# Designing a minibinder against the archaeal repressor ArsR

The target is the archaeal DNA-binding transcriptional repressor ArsR: MNKISNKKNSKKKVPNNIHSPHKCLEVLGNEVRISIIQLLMKEELTVLEICKKLNKEQSLISHSLKQLRECSFVDYKKQGKQNVYYLKSKIFHDKNKTLIEMFIEHSNKYCKNKK

The starting binder: SDEEREIAARRERLLQRFLAKLAEIQRAVIERQRRERAAAGPAELPALVRAQKAELIRVKIRHAHLIGRMLRILERLGQGDAEEQAEELIETAQ

Backbone model:
Amino acid sequence: MNKISNKKNSKKKVPNNIHSPHKCLEVLGNEVRISIIQLLMKEELTVLEICKKLNKEQSLISHSLKQLRECSFVDYKKQGKQNVYYLKSKIFHDKNKTLIEMFIEHSNKYCKNKK
Amino acid sequence: SDEEREIAARRERLLQRFLAKLAEIQRAVIERQRRERAAAGPAELPALVRAQKAELIRVKIRHAHLIGRMLRILERLGQGDAEEQAEELIETAQ
């Protein structure tokens, strides 16, 4: 086995690619998606509001939000005809846990609910 | 193939070493911040807490960017100098 530490990995076997820990790390480690997260730390926003604040096209922002939502980092609530996005994850805000600790807890919650 | 499995295992070892280093750095910041709060007087504390929150968020955001860089390097593992680049990032990360 190739693991250097005896850490009981919270990662589950990934039957499909949507639940891969590497996939969710990739989603988190992107400039546009990080910028979206930073905006949502301050306020809840619609897609159009995010586009204006970041000066980015709606297709890019919508795709980025979909990726973030698939990994449970963001979600939305309906407000009339529009979806208002907010942070679902506290991965950057916790003052007592590292980013990696929060990511592991996030992954465990997501995988355990599936199996 | 055996080569593909070996590259995947090496990628995972490098990624886990990198993530562990980032966690170590952040834990040191968190522990330092706890000591600062314990030493602060009541008048200083609200401003200190606000500054500490902003500092930790900045560190976590920087580390998220570094994770993205590492993942892109690890995609090329087995080609060129990707392993040397990964080791350099592990060594120099702050």
């Amino acid at each position: 086995m190739n693991k250097i530490s005896n850490k009981k990995n919270s990662k589950k076997k990934v039957p499909n690619n949507i639940h891969s820990p590497h996939k969710c790390l990739e989603v988190l480690g992107n400039e546009v998606r990080i910028s979206i997260i930073q905006l949502l730390m301050k306020e809840e926003l619609t897609v159009l509001e995010i586009c204006k604040k970041l000066n980015k096209e709606q297709s890019l922002i919508s795709h980025s939000l979909k990726q973030l939502r698939e990994c449970s980092f963001v979600d939305y609530k309906k407000q009339g005809k529009q979806n208002v996005y907010y942070l679902k994850s506290k991965i950057f805000h916790d003052k007592n846990k590292t980013l990696i600790e929060m990511f592991i807890e996030h992954s465990n919650k997501y995988c355990k609910n599936k199996k | 193939s055996d080569e593909e499995r070996e590259i995947a295992a090496r990628r995972e070892r490098l990624l886990q070493r990198f993530l562990a280093k980032l966690a170590e750095i952040q834990r040191a910041v968190i522990e330092r911040q706890r000591r600062e709060r314990a030493a602060a007087g009541p008048a200083e504390l609200p401003a200190l807490v606000r500054a500490q929150k902003a500092e930790l968020i900045r560190v976590k955001i920087r580390h998220a960017h570094l994770i993205g860089r590492m993942l892109r390097i690890l995609e090329r593992l087995g080609q060129g100098d990707a392993e040397e680049q990964a080791e350099e990032l592990i060594e120099t990360a702050q």

All structures here are predicted, and every binding outcome is computed from them rather than measured.

## Round 1

The binder's Gln26 and Lys60 both touch target Thr98 and Leu99 and hydrogen-bond to the target's backbone, while its His63 grazes Leu99. What does Gln26Gly + Lys60Gln + His63Asn do?

It is predicted to impair binding severely. The binder shifts and those hydrogen bonds vanish. Gln60 keeps only Leu99, plausibly because it lacks lysine's reach and charge, though the mutations cannot be judged separately.

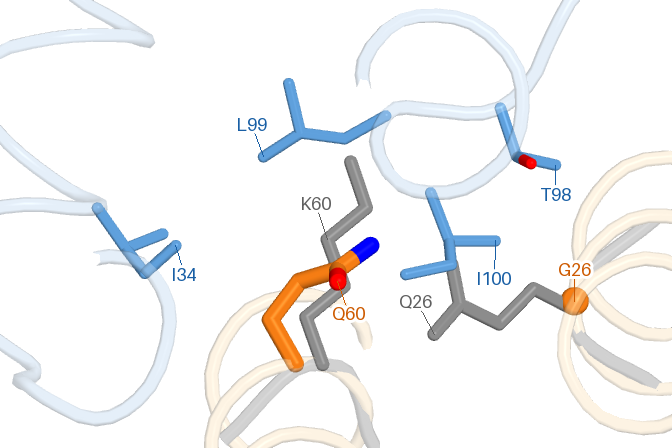
Lys60Gln and Gln26Gly near target Thr98 and Leu99, with the old binder overlaid on the new pose (old side chains gray, new orange, target blue). Each close-up shows one of several predicted models, with close polar atoms joined by dashes; the text goes by what most predictions agree on, which may be fewer bonds.

## Round 2

Binder Glu24 has no lasting contact with the target. Does Glu24Ser matter?

It is predicted to improve binding and becomes the current lead. Ser24 makes no contact either. Elsewhere, binder Glu75 moves away from the like-charged target Glu26, and binder Glu12 loses its hydrogen bond to His22, so any benefit seems indirect.

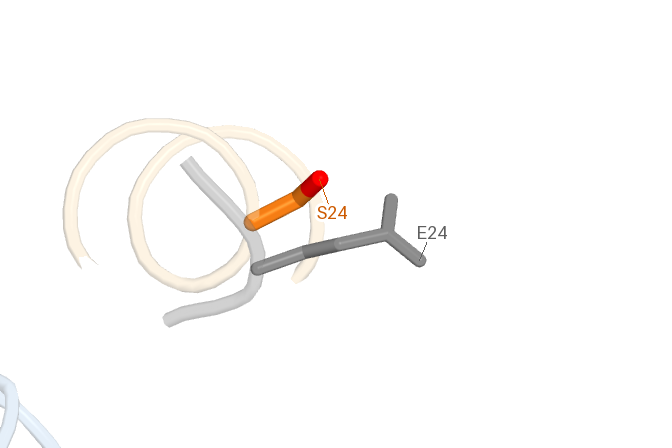
Glu24Ser, with no target residue close enough to draw.

## Round 3

Binder Arg27 forms a salt bridge with target Glu101, and binder Ile67 rests against Leu25. How does Arg27Ala + Ile67Val fare?

Predicted binding is heavily impaired. Ala27 loses touch with the target, Val67 only brushes Leu99, and the binder repositions. Losing the charge pair, the hydrophobic contact or both could be responsible.

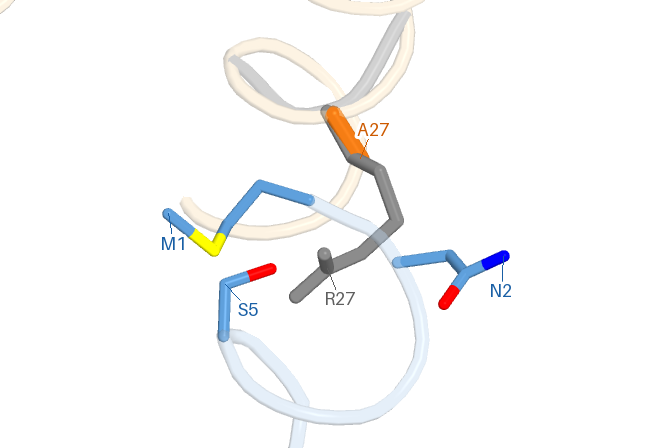
Arg27Ala near target Met1, Asn2 and Ser5, with the old binder overlaid on the new pose.

## Round 4

Binder Arg72 skims target Gly29 and Glu31. What follows from Arg72Lys?

Predicted binding is essentially unchanged, and the current lead stays. Lys72 keeps the charge but makes no stable contact, suggesting that the arginine's light touch contributes little.

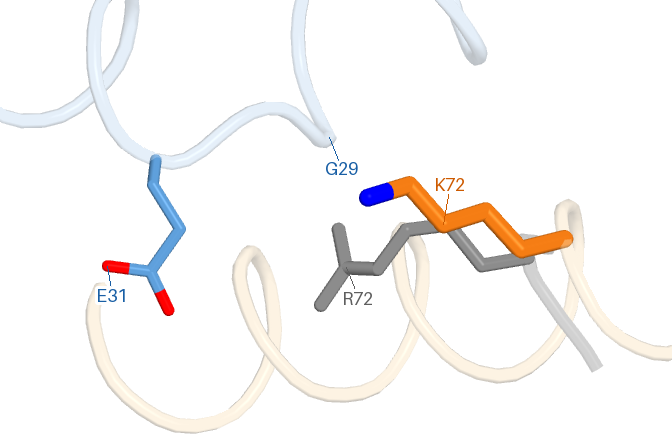
Arg72Lys beside target Gly29 and Glu31.

## Round 5

On the binder's first helix, Leu19 lies against target Ile100 and Ala23 just reaches Thr98. What about Leu19Asp + Ala23Gly?

The pair is predicted to impair binding drastically, leaving no reliable placement for the binder. Aspartate puts a charge against a hydrophobic side chain and glycine tends to loosen helices; either may contribute.

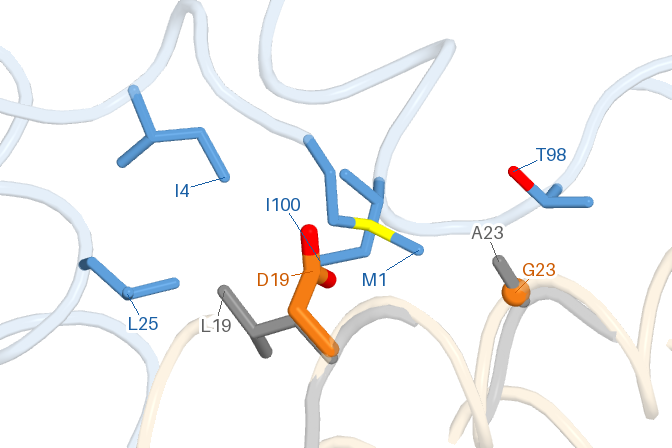
Leu19Asp and Ala23Gly near target Thr98 and Ile100, overlaid on the earlier pose.

## Round 6

Binder Ile30 covers target Asn96, Lys97 and Thr98, while binder Ile61 meets Ile34, Gln38 and Phe92. Where does Ile30Ser + Ile61Pro lead?

It is predicted to impair binding greatly, and the complex cannot be modelled with confidence. Serine offers little packing surface, and proline probably disrupts the second helix where it faces the target.

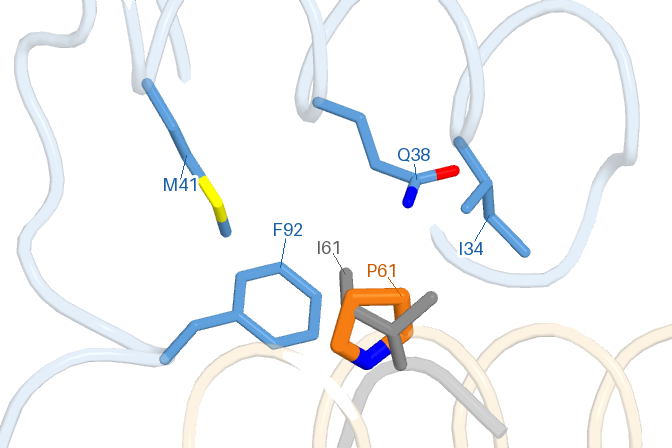
Ile61Pro near target Ile34, Gln38 and Phe92, overlaid on the earlier pose.

## Round 7

Binder Ala23 and Lys53 only graze target Thr98 and His93, respectively. What happens with Ala23Thr + Lys53Leu?

Together they are predicted to improve binding, giving a new current lead. Thr23 now packs against Thr98 and Leu53 against His93, while binder Arg72 hydrogen-bonds to the Gly29 backbone. The branched side chains may fill gaps, although their individual shares are unknown.

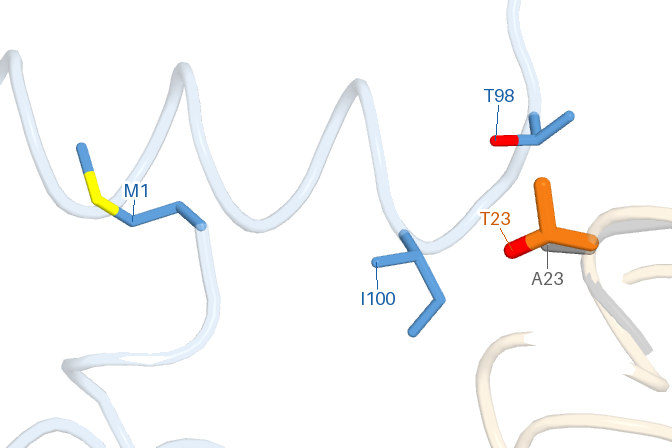
Ala23Thr beside target Thr98 and Ile100.

## Round 8

Binder Gln26 touches target Thr98 and bonds to the Leu99 backbone; binder Glu75 is again near the like-charged target Glu26. What would you expect of Gln26Asn + Glu75Gln?

The change is predicted to impair binding sharply. Yet Asn26 preserves both interactions, and Gln75 removes the apparent repulsion. The contacts do not explain this result.

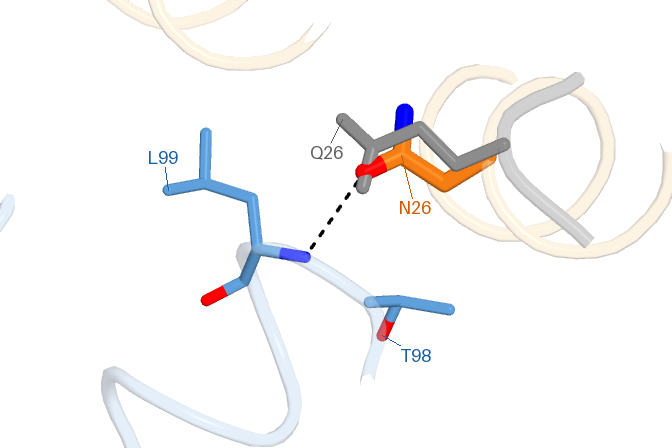
Gln26Asn beside target Thr98 and Leu99.

## Round 9

Binder Arg27 pairs with target Glu101, Ile57 contacts Met41 and His93, and Ala64 sits against Ile34 and Phe92. What comes of Arg27Tyr + Ile57Asn + Ala64Met?

It is predicted to impair binding. Tyr27 hydrogen-bonds to Glu101, Asn57 bonds to the Phe92 backbone, and Met64 additionally reaches Leu28 and Leu99. These gains may not repay the lost salt bridge, or methionine may crowd the site.

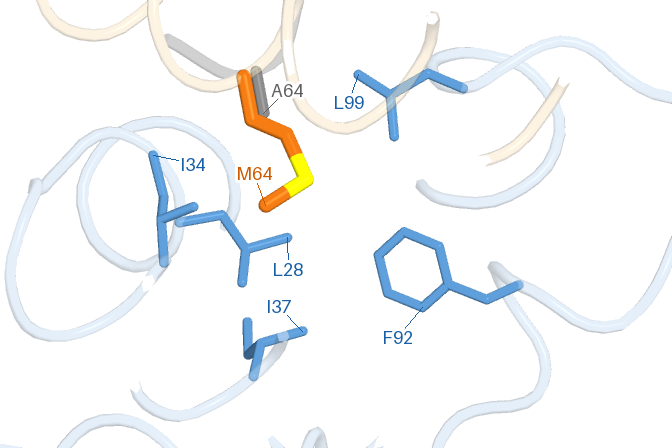
Ala64Met among target Leu28, Ile34, Phe92 and Leu99.

## Round 10

Binder Lys60 lies along target Phe92, Thr98 and Leu99 and bonds to the backbone of Asp94 and Lys97. Binder Leu71 touches Leu25 and Glu26. How does Lys60Leu + Leu71Met turn out?

Predicted binding is badly impaired, with no dependable pose. Leucine's side chain cannot donate hydrogen bonds to that loop, a likely cost, though Met71 may share the blame.

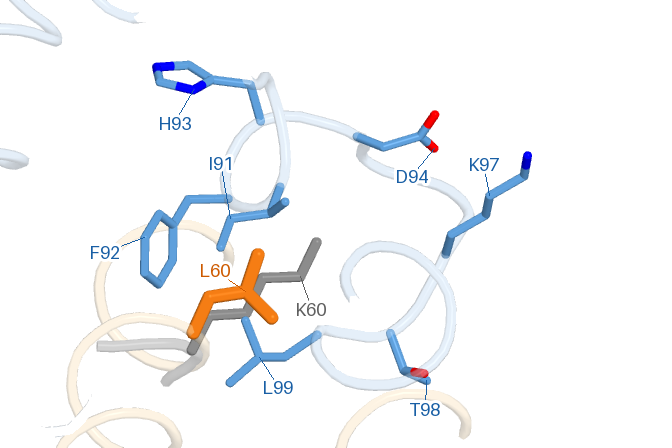
Lys60Leu near target Phe92, Asp94 and Lys97, overlaid on the earlier pose.

## Round 11

Binder Leu19 contacts target Ile100, Ala64 contacts Ile34 and Phe92, and Leu71 contacts Leu25 and Glu26. What is the effect of Leu19Ala + Ala64Ser + Leu71Pro?

It is predicted to impair binding by a wide margin. Ala19 scarcely reaches Ile100, Ser64 trades its packing for a bond to the Leu28 backbone, and Pro71 disengages. Lost hydrophobic contact and proline's strain on the helix are plausible causes.

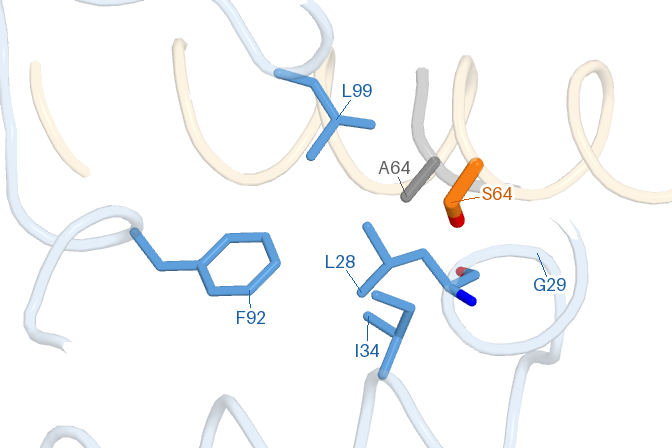
Ala64Ser near target Leu28, Ile34 and Phe92.

## Round 12

Binder Gln16 has no regular partner, while Ile30 and Lys60 both engage the target loop around Lys97. What does Gln16Ser + Ile30Thr + Lys60Trp bring?

The trio is predicted to impair binding severely, and the binder's position becomes uncertain. Tryptophan's rigid ring probably cannot follow lysine's path to the backbone, and threonine offers less hydrophobic surface than isoleucine.

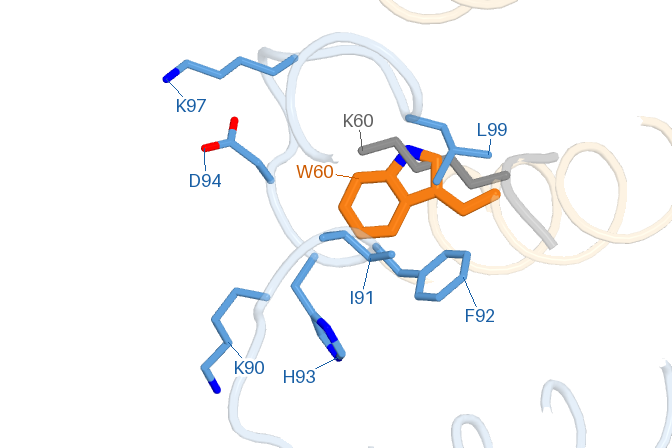
Lys60Trp near target Phe92, Asp94 and Lys97, overlaid on the earlier pose.

## Round 13

Binder Val49 makes no consistent target contact. Does Val49Ile change anything?

Predicted binding stays about level, so the mutation is not kept. Ile49 finds no partner either, presumably leaving its extra carbon with nothing to do.

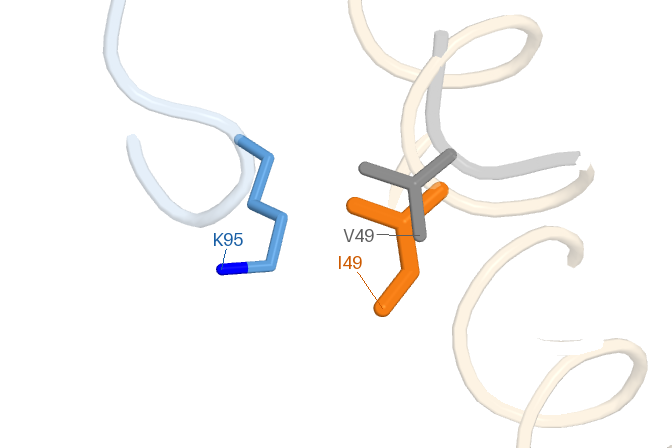
Val49Ile near target Lys95.

## Round 14

Binder Leu19 meets target Ile100, Lys60 bonds to the Asp94 and Lys97 backbone, and Glu75 neighbours target Glu26. What about Leu19Ile + Lys60Arg + Glu75Trp?

The combination is predicted to impair binding strongly. Ile19 keeps Ile100, Trp75 finds Pro15, and Arg60 still bonds to the loop but exchanges its old packing for Met102. The binder shifts, separating its Ile61 from Phe92 and its Leu71 from Leu25. Charge and hydrogen bonding alone may be insufficient at position 60, though Trp75 could also drive the shift.

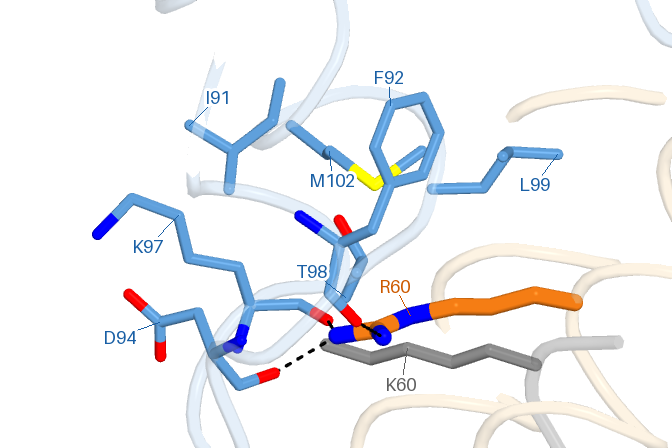
Lys60Arg among target Phe92, Asp94, Lys97 and Met102.

## Round 15

Binder Leu15 has no persistent contact with the target. What does Leu15Ile do?

It is predicted to impair binding. Ile15 merely brushes target His22, which explains little; isoleucine's weaker preference for helices is one possibility.

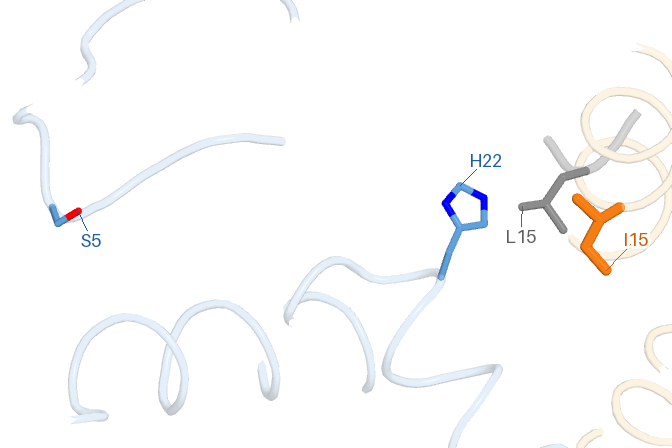
Leu15Ile near target Ser5 and His22.

## Round 16

Binder Glu12 and Glu44 lack stable contacts, while Gln26 touches target Thr98 and bonds to the Leu99 backbone. How does Glu12Lys + Gln26Gly + Glu44Asp fare?

It is predicted to improve binding and becomes the current lead. Lys12 and Asp44 have no steady partners, and Gly26 gives up the hydrogen bond. Binder Thr23 moves from Thr98 to Glu101, and Leu53 leaves His93. These contacts do not account for the gain, but they suggest that Gln26Gly alone need not explain round 1.

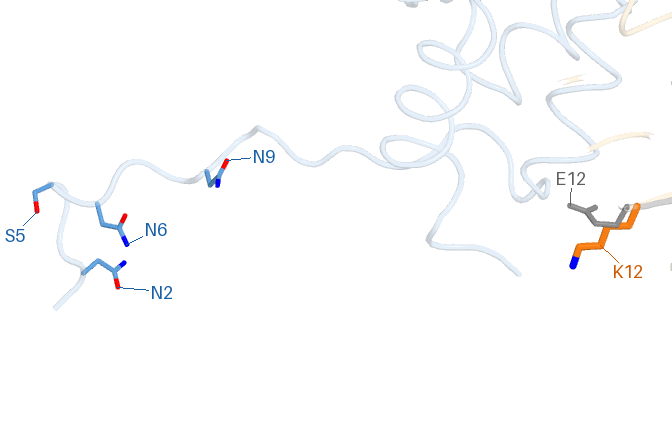
Glu12Lys near target Asn2, Ser5, Asn6 and Asn9.

## What this target asks of a binder

The best design comes from round 16 and is predicted to bind far better than the start, with a confidently modelled interface. It carries Glu12Lys + Ala23Thr + Glu24Ser + Gln26Gly + Glu44Asp + Lys53Leu.

Its sequence: SDEEREIAARRKRLLQRFLAKLTSIGRAVIERQRRERAAAGPADLPALVRAQLAELIRVKIRHAHLIGRMLRILERLGQGDAEEQAEELIETAQ

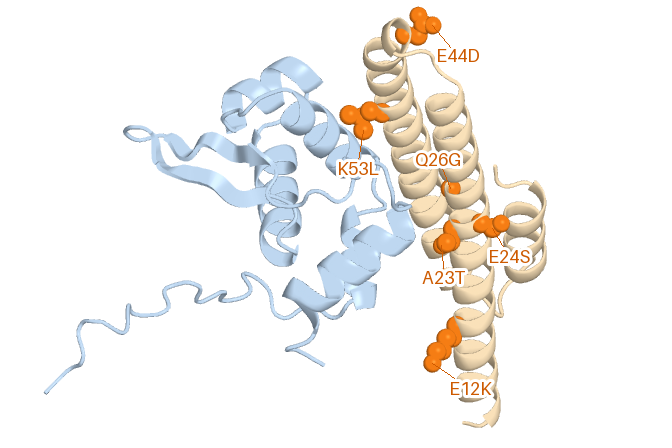
The final complex, with the target pale blue, the binder pale orange and side chains that differ from the start as orange spheres.

The predictions favor lysine at binder position 60, where a slender chain packs along target Phe92, Thr98 and Leu99 and its amine reaches the Asp94 and Lys97 backbone. Every variant replacing it fares far worse, though each carries other mutations. They also favor binder Arg27, paired with target Glu101.

Around these, the models favor hydrophobic binder side chains: Leu19 on target Ile100, Ile30 on the Asn96 to Thr98 loop, Ile57 on Met41, Ile61 on Ile34 and Phe92, a small Ala64 on Ile34, and Ile67 and Leu71 on Leu25. The hydrogen bond from binder position 26 appears dispensable.

The predictions discourage prolines in the contact helix, shrinking those hydrophobic residues or making them polar, and assuming that more contacts mean a better design. The gains come instead from changes at the margins of the interface or away from it, with its core preserved.